Antibody Fv designs against a Streptomyces O-methyltransferase

Target, an O-methyltransferase (possibly a single domain) from an unclassified Streptomyces: MSISGTDAYAKELHLPPLVERALAAARAHGFPYSCRPEQGRLLHALAGGAETLIGETGTGCGVGLAWLAEGARAGVRLVSVERDPQRARVAAEVFADRPEVEVLCGDWRRIEERGPYDLLVLDGGGTAKTEDDSPPIRPGSSPRPAAS

Starting heavy and light variable domains: VH: DVQLQESGPSLVKPSQTLSLTCSVTGDSISSGSWSWIRKFPGNRLEYMGYVMDLEKTQYNPSLKSRISITRDTSKNQYYLDLNSVTTEDTATYYCANNNYDYWGQGTLVTVSA VL: DIVLTQSPATLSVTPGNSVSLSCRASQSVLRFLHWYQQKSHESPRLLIKYATTRESGIPSRFRGRGRGTRFRLSINSVETEDFGMYFCQQELDFPQTFGGGTKLEIK

Predicted complex (target, then binder):
């Protein structure tokens, strides 16, 4: 039986405060596709290596972005893109007190409006449209391997 | 425009199950979350829970052992079952969409012997 | 659960005057605070979401403000159709909770 990403947190203890906030918002707004805790811990660790700028596509309600923001060094900026306007608004409100975090609403290609990235997280295109394939990997981008 | 409408009995006896239907037109319930909210005498509103994609549900803990919310996407309807009701469950019951910009008109359910 | 306290419970106003309704949260809800109007025998109508954003079709005389634990809904130059109940709702932490309401009535 498969468990949604948001539900995978049901038994998690000792979550960072910003992750808890994003999770609460995801649950309240009925968004089940948050990044799983094991992927979140990986993102948190990787964020610590970035010196300047972190990017993410597929923000959702902000759980993955919260892991990245908690792991990032002081002074590092974060940009995330979410195509659904309502989820983008939810995520923006989760991070309203974090000026280093910017949530863009639109096509994942809007991530190109910023950069270059020290770390770029691709969420597999979030909500698939008509394509059943993975999102394209762009030449010159700094993609990271997809996590489960 | 999206429209929601509650239907079901207006009178239920204590210890029975209260069962309501929300019929939705103008949007598909197959995506997003779909909610039940009730208003007690005295104007207190209580969020009861939602059902969404893959039949996932989230219920108010105060109701967790008694509540079930289900859906039938082929009829574009979703349902509330509240078990073991008491007179304290007397309320106006509303269905509402994910953003709460569309509500049903509400149905008063009285629980009495 | 996050408790929302609305005040005053009843507000009497002469049409044409302006009013301000208060909602206080027991803990921060950031800007995840929404306002509803409910007239007699009607369902709730969403007025403002995320503390400040008016819904489509809501007159500009309705203005929301606040963040964190303290929020206000202002109605400039109250019109006769504005009388009724007003509720705040938080949507940061499940379960979503509502305030007890403010009744706006003609003076």
């Amino acid at each position: 039986m498969s468990i949604s990403g948001t539900d995978a947190y049901a038994k998690e203890l000792h979550l960072p405060p910003l992750v808890e906030r994003a999770l609460a918002a995801a649950r309240a707004h009925g968004f089940p596709y948050s990044c799983r805790p094991e992927q979140g811990r990986l993102l948190h660790a990787l964020a610590g290596g970035a010196e300047t700028l972190i990017g993410e596509t597929g923000t959702g309600c902000g759980v993955g972005l919260a892991w990245l923001a908690e792991g990032a060094r002081a002074g590092v900026r974060l940009v995330s893109v979410e195509r659904d306007p309502q989820r983008a608004r939810v995520a923006a409100e989760v991070f309203a007190d974090r000026p280093e975090v910017e949530v863009l609403c639109g096509d994942w290609r809007r991530i190109e409006e910023r950069g270059p990235y020290d770390l770029l997280v691709l969420d597999g295109g979030g909500t698939a449209k008509t394509e059943d394939d993975s999102p394209p990997i762009r030449p010159g981008s700094s993609p990271r391997p997809a996590a489960s | 425009d999206v429209q929601l409408q509650e239907s079901g009995p207006s009178l239920v006896k204590p210890s029975q199950t209260l069962s309501l239907t929300c019929s939705v037109t103008g949007d598909s319930i197959s995506s997003g979350s779909w909610s039940w909210i009730r208003k007690f005498p005295g104007n207190r509103l209580e969020y009861m829970g939602y059902v969404m994609d893959l039949e996932k549900t989230q219920y108010n803990p105060s109701l967790k052992s008694r509540i079930s919310i289900t859906r039938d996407t082929s009829k574009n309807q979703y349902y509330l079952d509240l078990n073991s009701v008491t007179t304290e469950d007397t309320a106006t019951y509303y269905c509402a969409n994910n953003n709460y910009d569309y509500w049903g008109q509400g149905t008063l359910v009285t629980v009495s012997a | 659960d996050i408790v929302l306290t609305q005040s005053p419970a009843t507000l009497s106003v002469t049409p044409g005057n302006s009013v301000s309704l208060s909602c206080r949260a027991s803990q921060s809800v950031l800007r995840f605070l929404h306002w509803y109007q409910q007239k007699s025998h009607e369902s709730p109508r969403l007025l403002i979401k995320y503390a400040t954003t008016r819904e489509s079709g809501i007159p500009s005389r309705f203005r929301g403000r606040g963040r964190g634990t303290r929020f206000r809904l202002s109605i400039n130059s109250v019109e006769t159709e504005d009388f009724g109940m007003y509720f705040c709702q938080q949507e940061l932490d499940f379960p979503q909770t509502f305030g007890g309401g403010t009744k706006l009535e003609i003076k």

The site spans two helical stretches of the target, Arg21 to His29 and Gln86 to Val94, the loop from Gly30 to Tyr33, and the N-terminal region around Asp7. The heavy chain mainly faces the loop and the N-terminal region, while the light chain lies across the helices. Antibody residues are labelled heavy or light and numbered sequentially along each chain. All structures and binding effects here are model predictions, and experiments might show something different.

1. Heavy M52F replaces a CDR-H2 methionine that rests on target Gly30 and Pro32. The edit is predicted to be strongly deleterious, and the starting design remains the current lead. The variant has no reliable binding pose. A rigid ring probably cannot follow this loop as closely as a flexible methionine does.

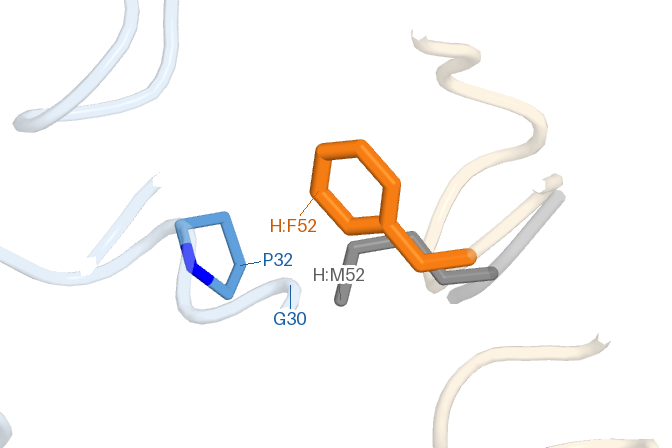
Heavy M52F is laid onto the earlier pose beside target Gly30 and Pro32, with the old side chain gray, the new one orange and target residues blue. Here and below, any dashes link polar atoms that lie close in one sampled model; the text counts only contacts that most of the models share.

2. Light E91M changes a CDR-L3 glutamate that hydrogen-bonds to target His29 and lies against it. This is predicted to be beneficial, and the design becomes the current lead. Methionine gives up the bond but keeps the packing. Elsewhere, heavy Asp53 gains a hydrogen bond to target Tyr33, and light Gln96 settles against target Ala28. Covering His29 with a neutral chain may cost less than burying a carboxylate.

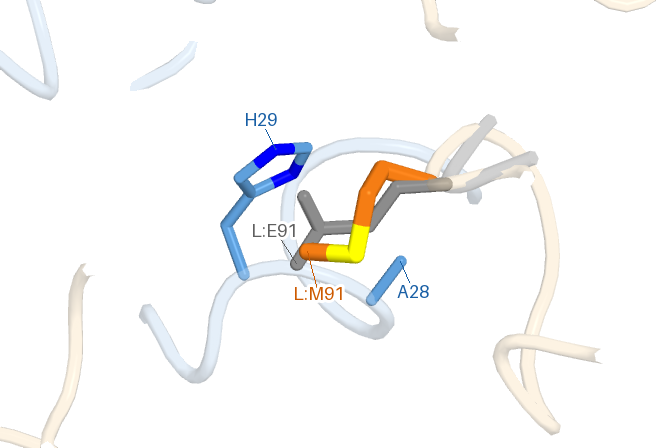
Light E91M is shown with target Ala28 and His29.

3. Light L30I and L92V alter two leucines, the first packed against target Arg21, the second grazing Arg21, Ala24, Ala25 and Ala28. Together they are predicted to be strongly deleterious. The complex can no longer be placed with confidence. Both replacements branch close to the backbone, which may change the loops' fit against the helix, though either edit could be responsible.

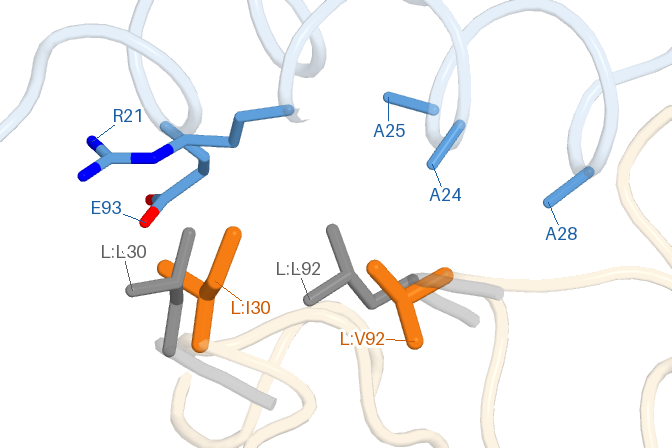
Light L30I and L92V appear with target Arg21, Ala24, Ala25, Ala28 and Glu93.

4. Light R31K and F32Q edit neighbors in CDR-L1. Light Arg31 forms a salt bridge with target Glu93, close to the like charge of target Arg89, while light Phe32 contacts target His29, Val90, Glu93 and Val94. The predicted effect is severely deleterious, with no dependable pose. Lysine keeps the charge, so losing the ring from a partly hydrophobic patch is the likelier cause, but the edits are not separated.

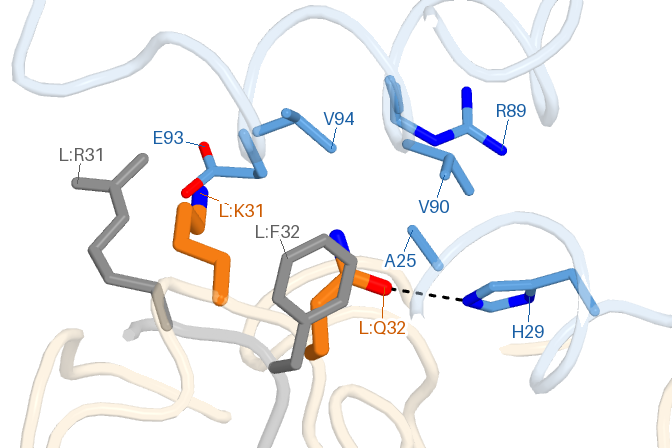
Light R31K and F32Q are drawn with target His29, Arg89, Val90, Glu93 and Val94.

5. Heavy L54D replaces a leucine that only brushes target Tyr33, and light M91F replaces the methionine against target His29. This design is predicted to be highly deleterious. Its binding mode is uncertain. Phenylalanine may be too bulky beside His29, although the new heavy-chain charge could also contribute.

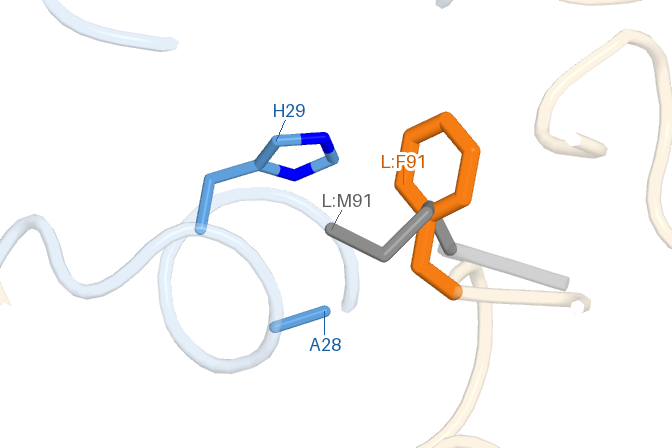
Light M91F is laid onto the earlier pose near target Ala28 and His29.

6. Heavy I29V shortens a CDR-H1 residue with no lasting target contact, and heavy L54S removes the leucine near target Tyr33. The pair is predicted to be beneficial, giving a new current lead that also retains light E91M. Heavy Val29 stays off the target, heavy Ser54 skims target Pro32, and heavy Lys56 now packs against target Asp7. A small polar residue may suit this edge better than a little-used leucine, but the contacts do not clearly explain the gain.

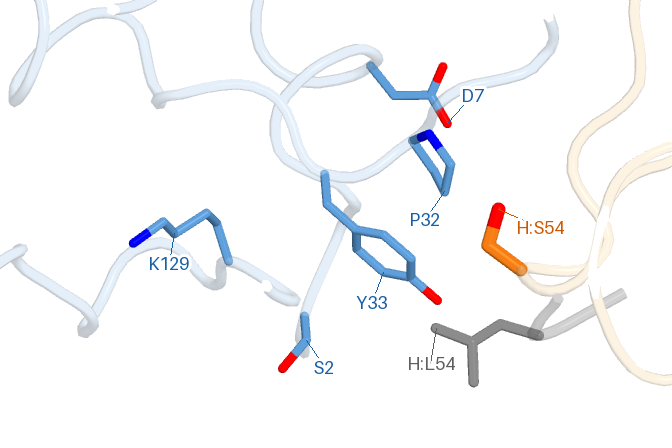
Heavy L54S is shown with target Ser2, Asp7, Pro32 and Tyr33.

7. Light R31Y exchanges the arginine lying along target Glu93 for an aromatic residue. On its own, the edit is predicted to be strongly deleterious. No convincing pose remains. The position probably needs a long, positively charged side chain beside the glutamate, and tyrosine supplies neither that charge nor the flexibility.

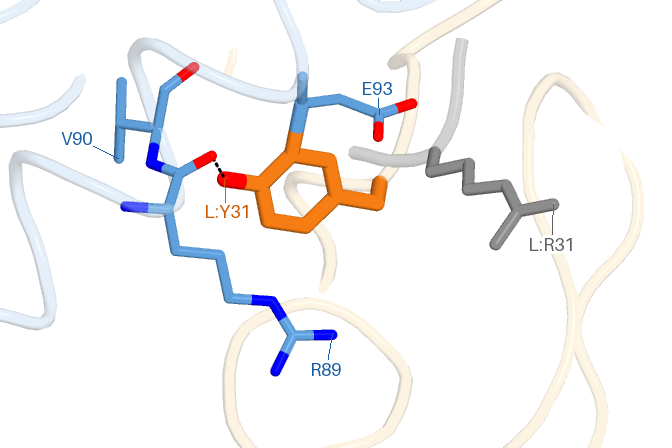
Light R31Y appears with target Arg89, Val90 and Glu93.

8. Heavy N98Y and D101K change CDR-H3, where the asparagine makes slight contact with target His29 and the aspartate has no consistent partner on the target. The combination is predicted to be severely deleterious. Heavy Tyr98 reaches target Phe31 and Gln86, while heavy Lys101 remains out of contact. Added packing does not explain the loss; the ring or the charge reversal may disturb this short loop.

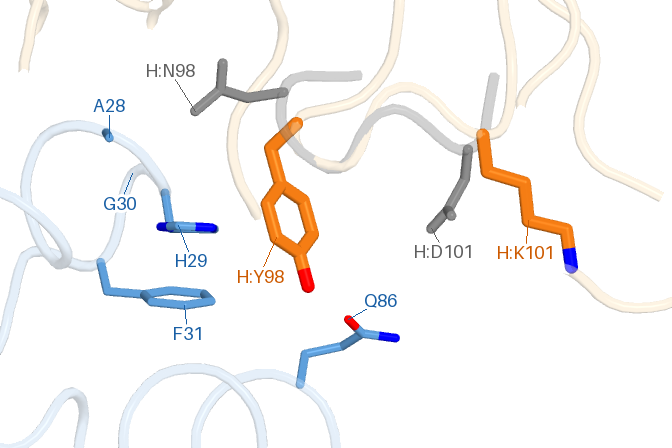
Heavy N98Y and D101K are drawn with target His29, Gly30, Phe31 and Gln86.

9. Light L30R and L92Y replace the leucine on target Arg21 and the leucine that lightly touches the same helix. A strongly deleterious effect is predicted, and the pose becomes unreliable. Arginine could repel target Arg21, and tyrosine could crowd the helix's alanines. As in design 3, the two positions cannot be judged separately.

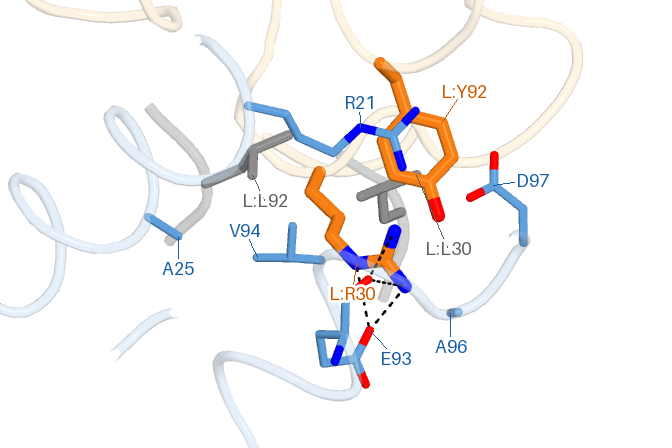
Light L30R and L92Y are shown with target Arg21, Ala25, Glu93 and Val94.

10. Heavy Y50S and light Y50M each remove a tyrosine. The heavy one hydrogen-bonds to the backbone of target Arg27 and packs against Arg27 and Gly30; the light one covers target Arg89 and Glu93. These edits are predicted to be highly deleterious. Heavy Ser50 loses steady contact, and light Met50 keeps only Glu93. Heavy Ser54 gains a hydrogen bond to target Tyr33, and heavy Lys56 shifts from target Asp7 to Ser2 and Ser4, but these peripheral contacts apparently cannot replace the broad ring surfaces.

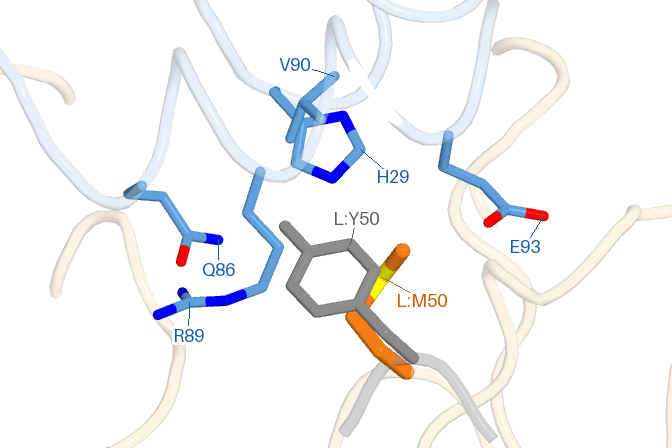
Light Y50M appears with target Gln86, Arg89, Val90 and Glu93.

11. Heavy K56E reverses the charge of the lysine against target Asp7, and heavy Q58M replaces a glutamine that just reaches target Arg27. The design is predicted to be beneficial and takes over as the current lead. Heavy Glu56 hydrogen-bonds to the backbone and side chain of target Ser4 and packs against Ser4 and Asp7, despite sharing Asp7's charge. Heavy Met58 lies against target Arg27, and heavy Ser54 closes on target Pro32. Either the new bonds or methionine's cover of the arginine's hydrocarbon stem could account for the gain.

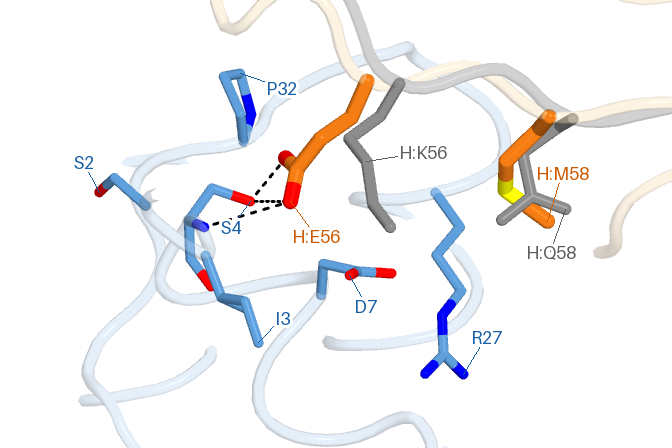
Heavy K56E and Q58M are drawn with target Ser4, Asp7, Arg27 and Pro32.

12. Light F32D puts an acid in place of the ring on target His29, Val90, Glu93 and Val94, while light T53S trims a threonine hydrogen-bonded to target Arg89. The result is predicted to be strongly deleterious. No trustworthy pose emerges. Serine keeps a hydroxyl, so suspicion falls mainly on the aspartate, which would face two valines and a like charge.

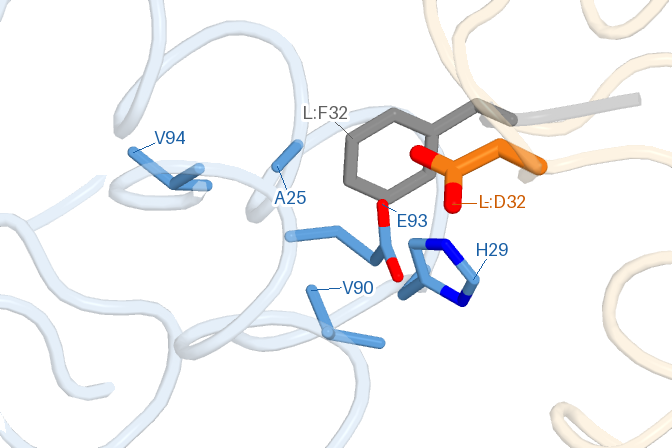
Light F32D is shown with target His29, Val90, Glu93 and Val94.

13. Heavy E56S shortens the glutamate that bonds to target Ser4 and sits near Asp7. The edit is predicted to be neutral, so the current lead stands. Serine hydrogen-bonds to target Asp7 instead, perhaps offsetting the lost Ser4 bonds while relieving repulsion. Glutamate is thus dispensable, which hints that heavy Met58 contributes to the gain in design 11.

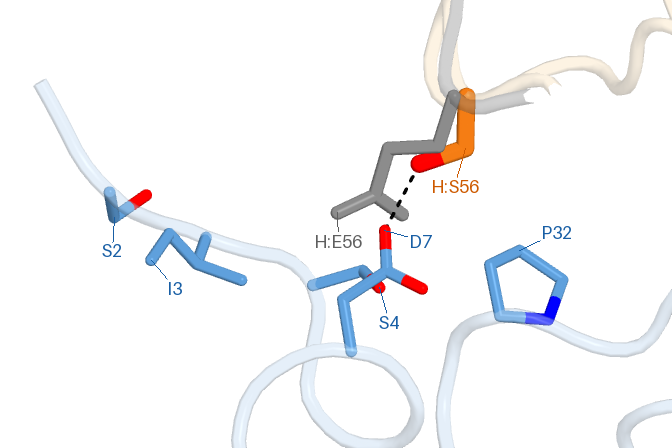
Heavy E56S appears with target Ser2, Ile3, Ser4 and Asp7.

14. Heavy S54D changes the serine on target Pro32, and heavy E56S again removes the glutamate at target Ser4 and Asp7. The predicted effect is neutral, and neither edit is kept. Heavy Asp54 still packs against Pro32, while heavy Ser56 has no persistent contact. Tolerance of aspartate here points to light M91F as the problem in design 5, although the backgrounds differ.

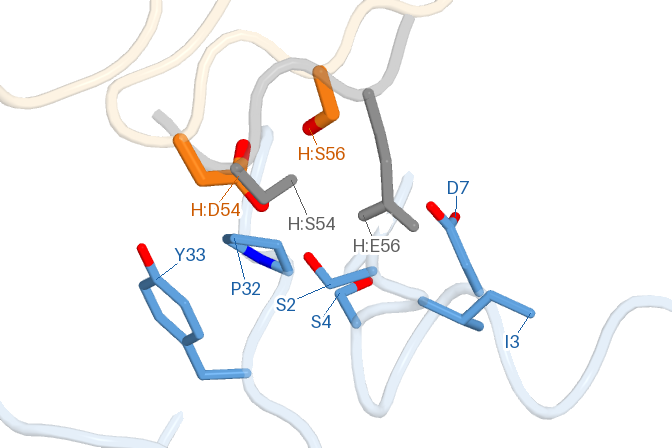
Heavy S54D and E56S are drawn with target Ser4, Asp7, Pro32 and Tyr33.

The best overall is design 11, carrying light E91M and heavy I29V, L54S, K56E and Q58M. It has a confidently modelled interface and is predicted to be a large improvement on the start.

Final sequences: VH: DVQLQESGPSLVKPSQTLSLTCSVTGDSVSSGSWSWIRKFPGNRLEYMGYVMDSEETMYNPSLKSRISITRDTSKNQYYLDLNSVTTEDTATYYCANNNYDYWGQGTLVTVSA VL: DIVLTQSPATLSVTPGNSVSLSCRASQSVLRFLHWYQQKSHESPRLLIKYATTRESGIPSRFRGRGRGTRFRLSINSVETEDFGMYFCQQMLDFPQTFGGGTKLEIK

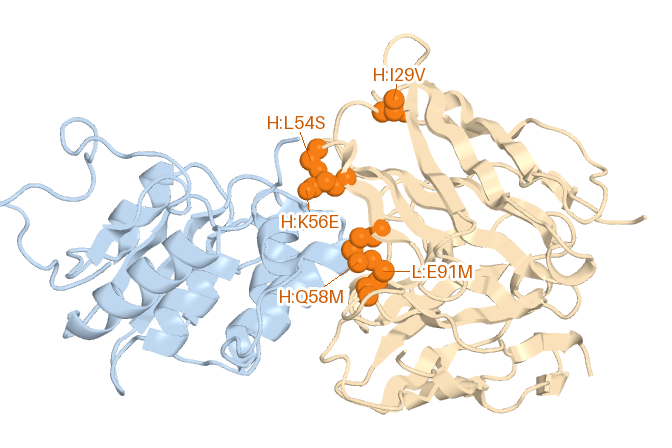
The final complex shows the target in pale blue and the binder in pale orange, with side chains that differ from the start as orange spheres.

The predictions favor a binder that covers this site with flexible hydrophobic chains and a few well-placed rings. Methionine suits light 91 against target His29, heavy 52 over Gly30 and Pro32, and probably heavy 58 along Arg27. Light 31 favors arginine beside target Glu93. Light Phe32, both Tyr50 residues and the light leucines at 30 and 92 are worth keeping, though each is tested only alongside another edit. Light Gln96 and heavy Asp53 supply hydrogen bonds to target Ala28 and Tyr33, but neither is varied. Heavy 54 and 56 are more forgiving, accepting serine or an acidic residue. The predictions disfavor phenylalanine at heavy 52, tyrosine at light 31 and, less certainly, a ring at light 91, a polar residue at light 32, and added bulk combined with charge reversal in CDR-H3.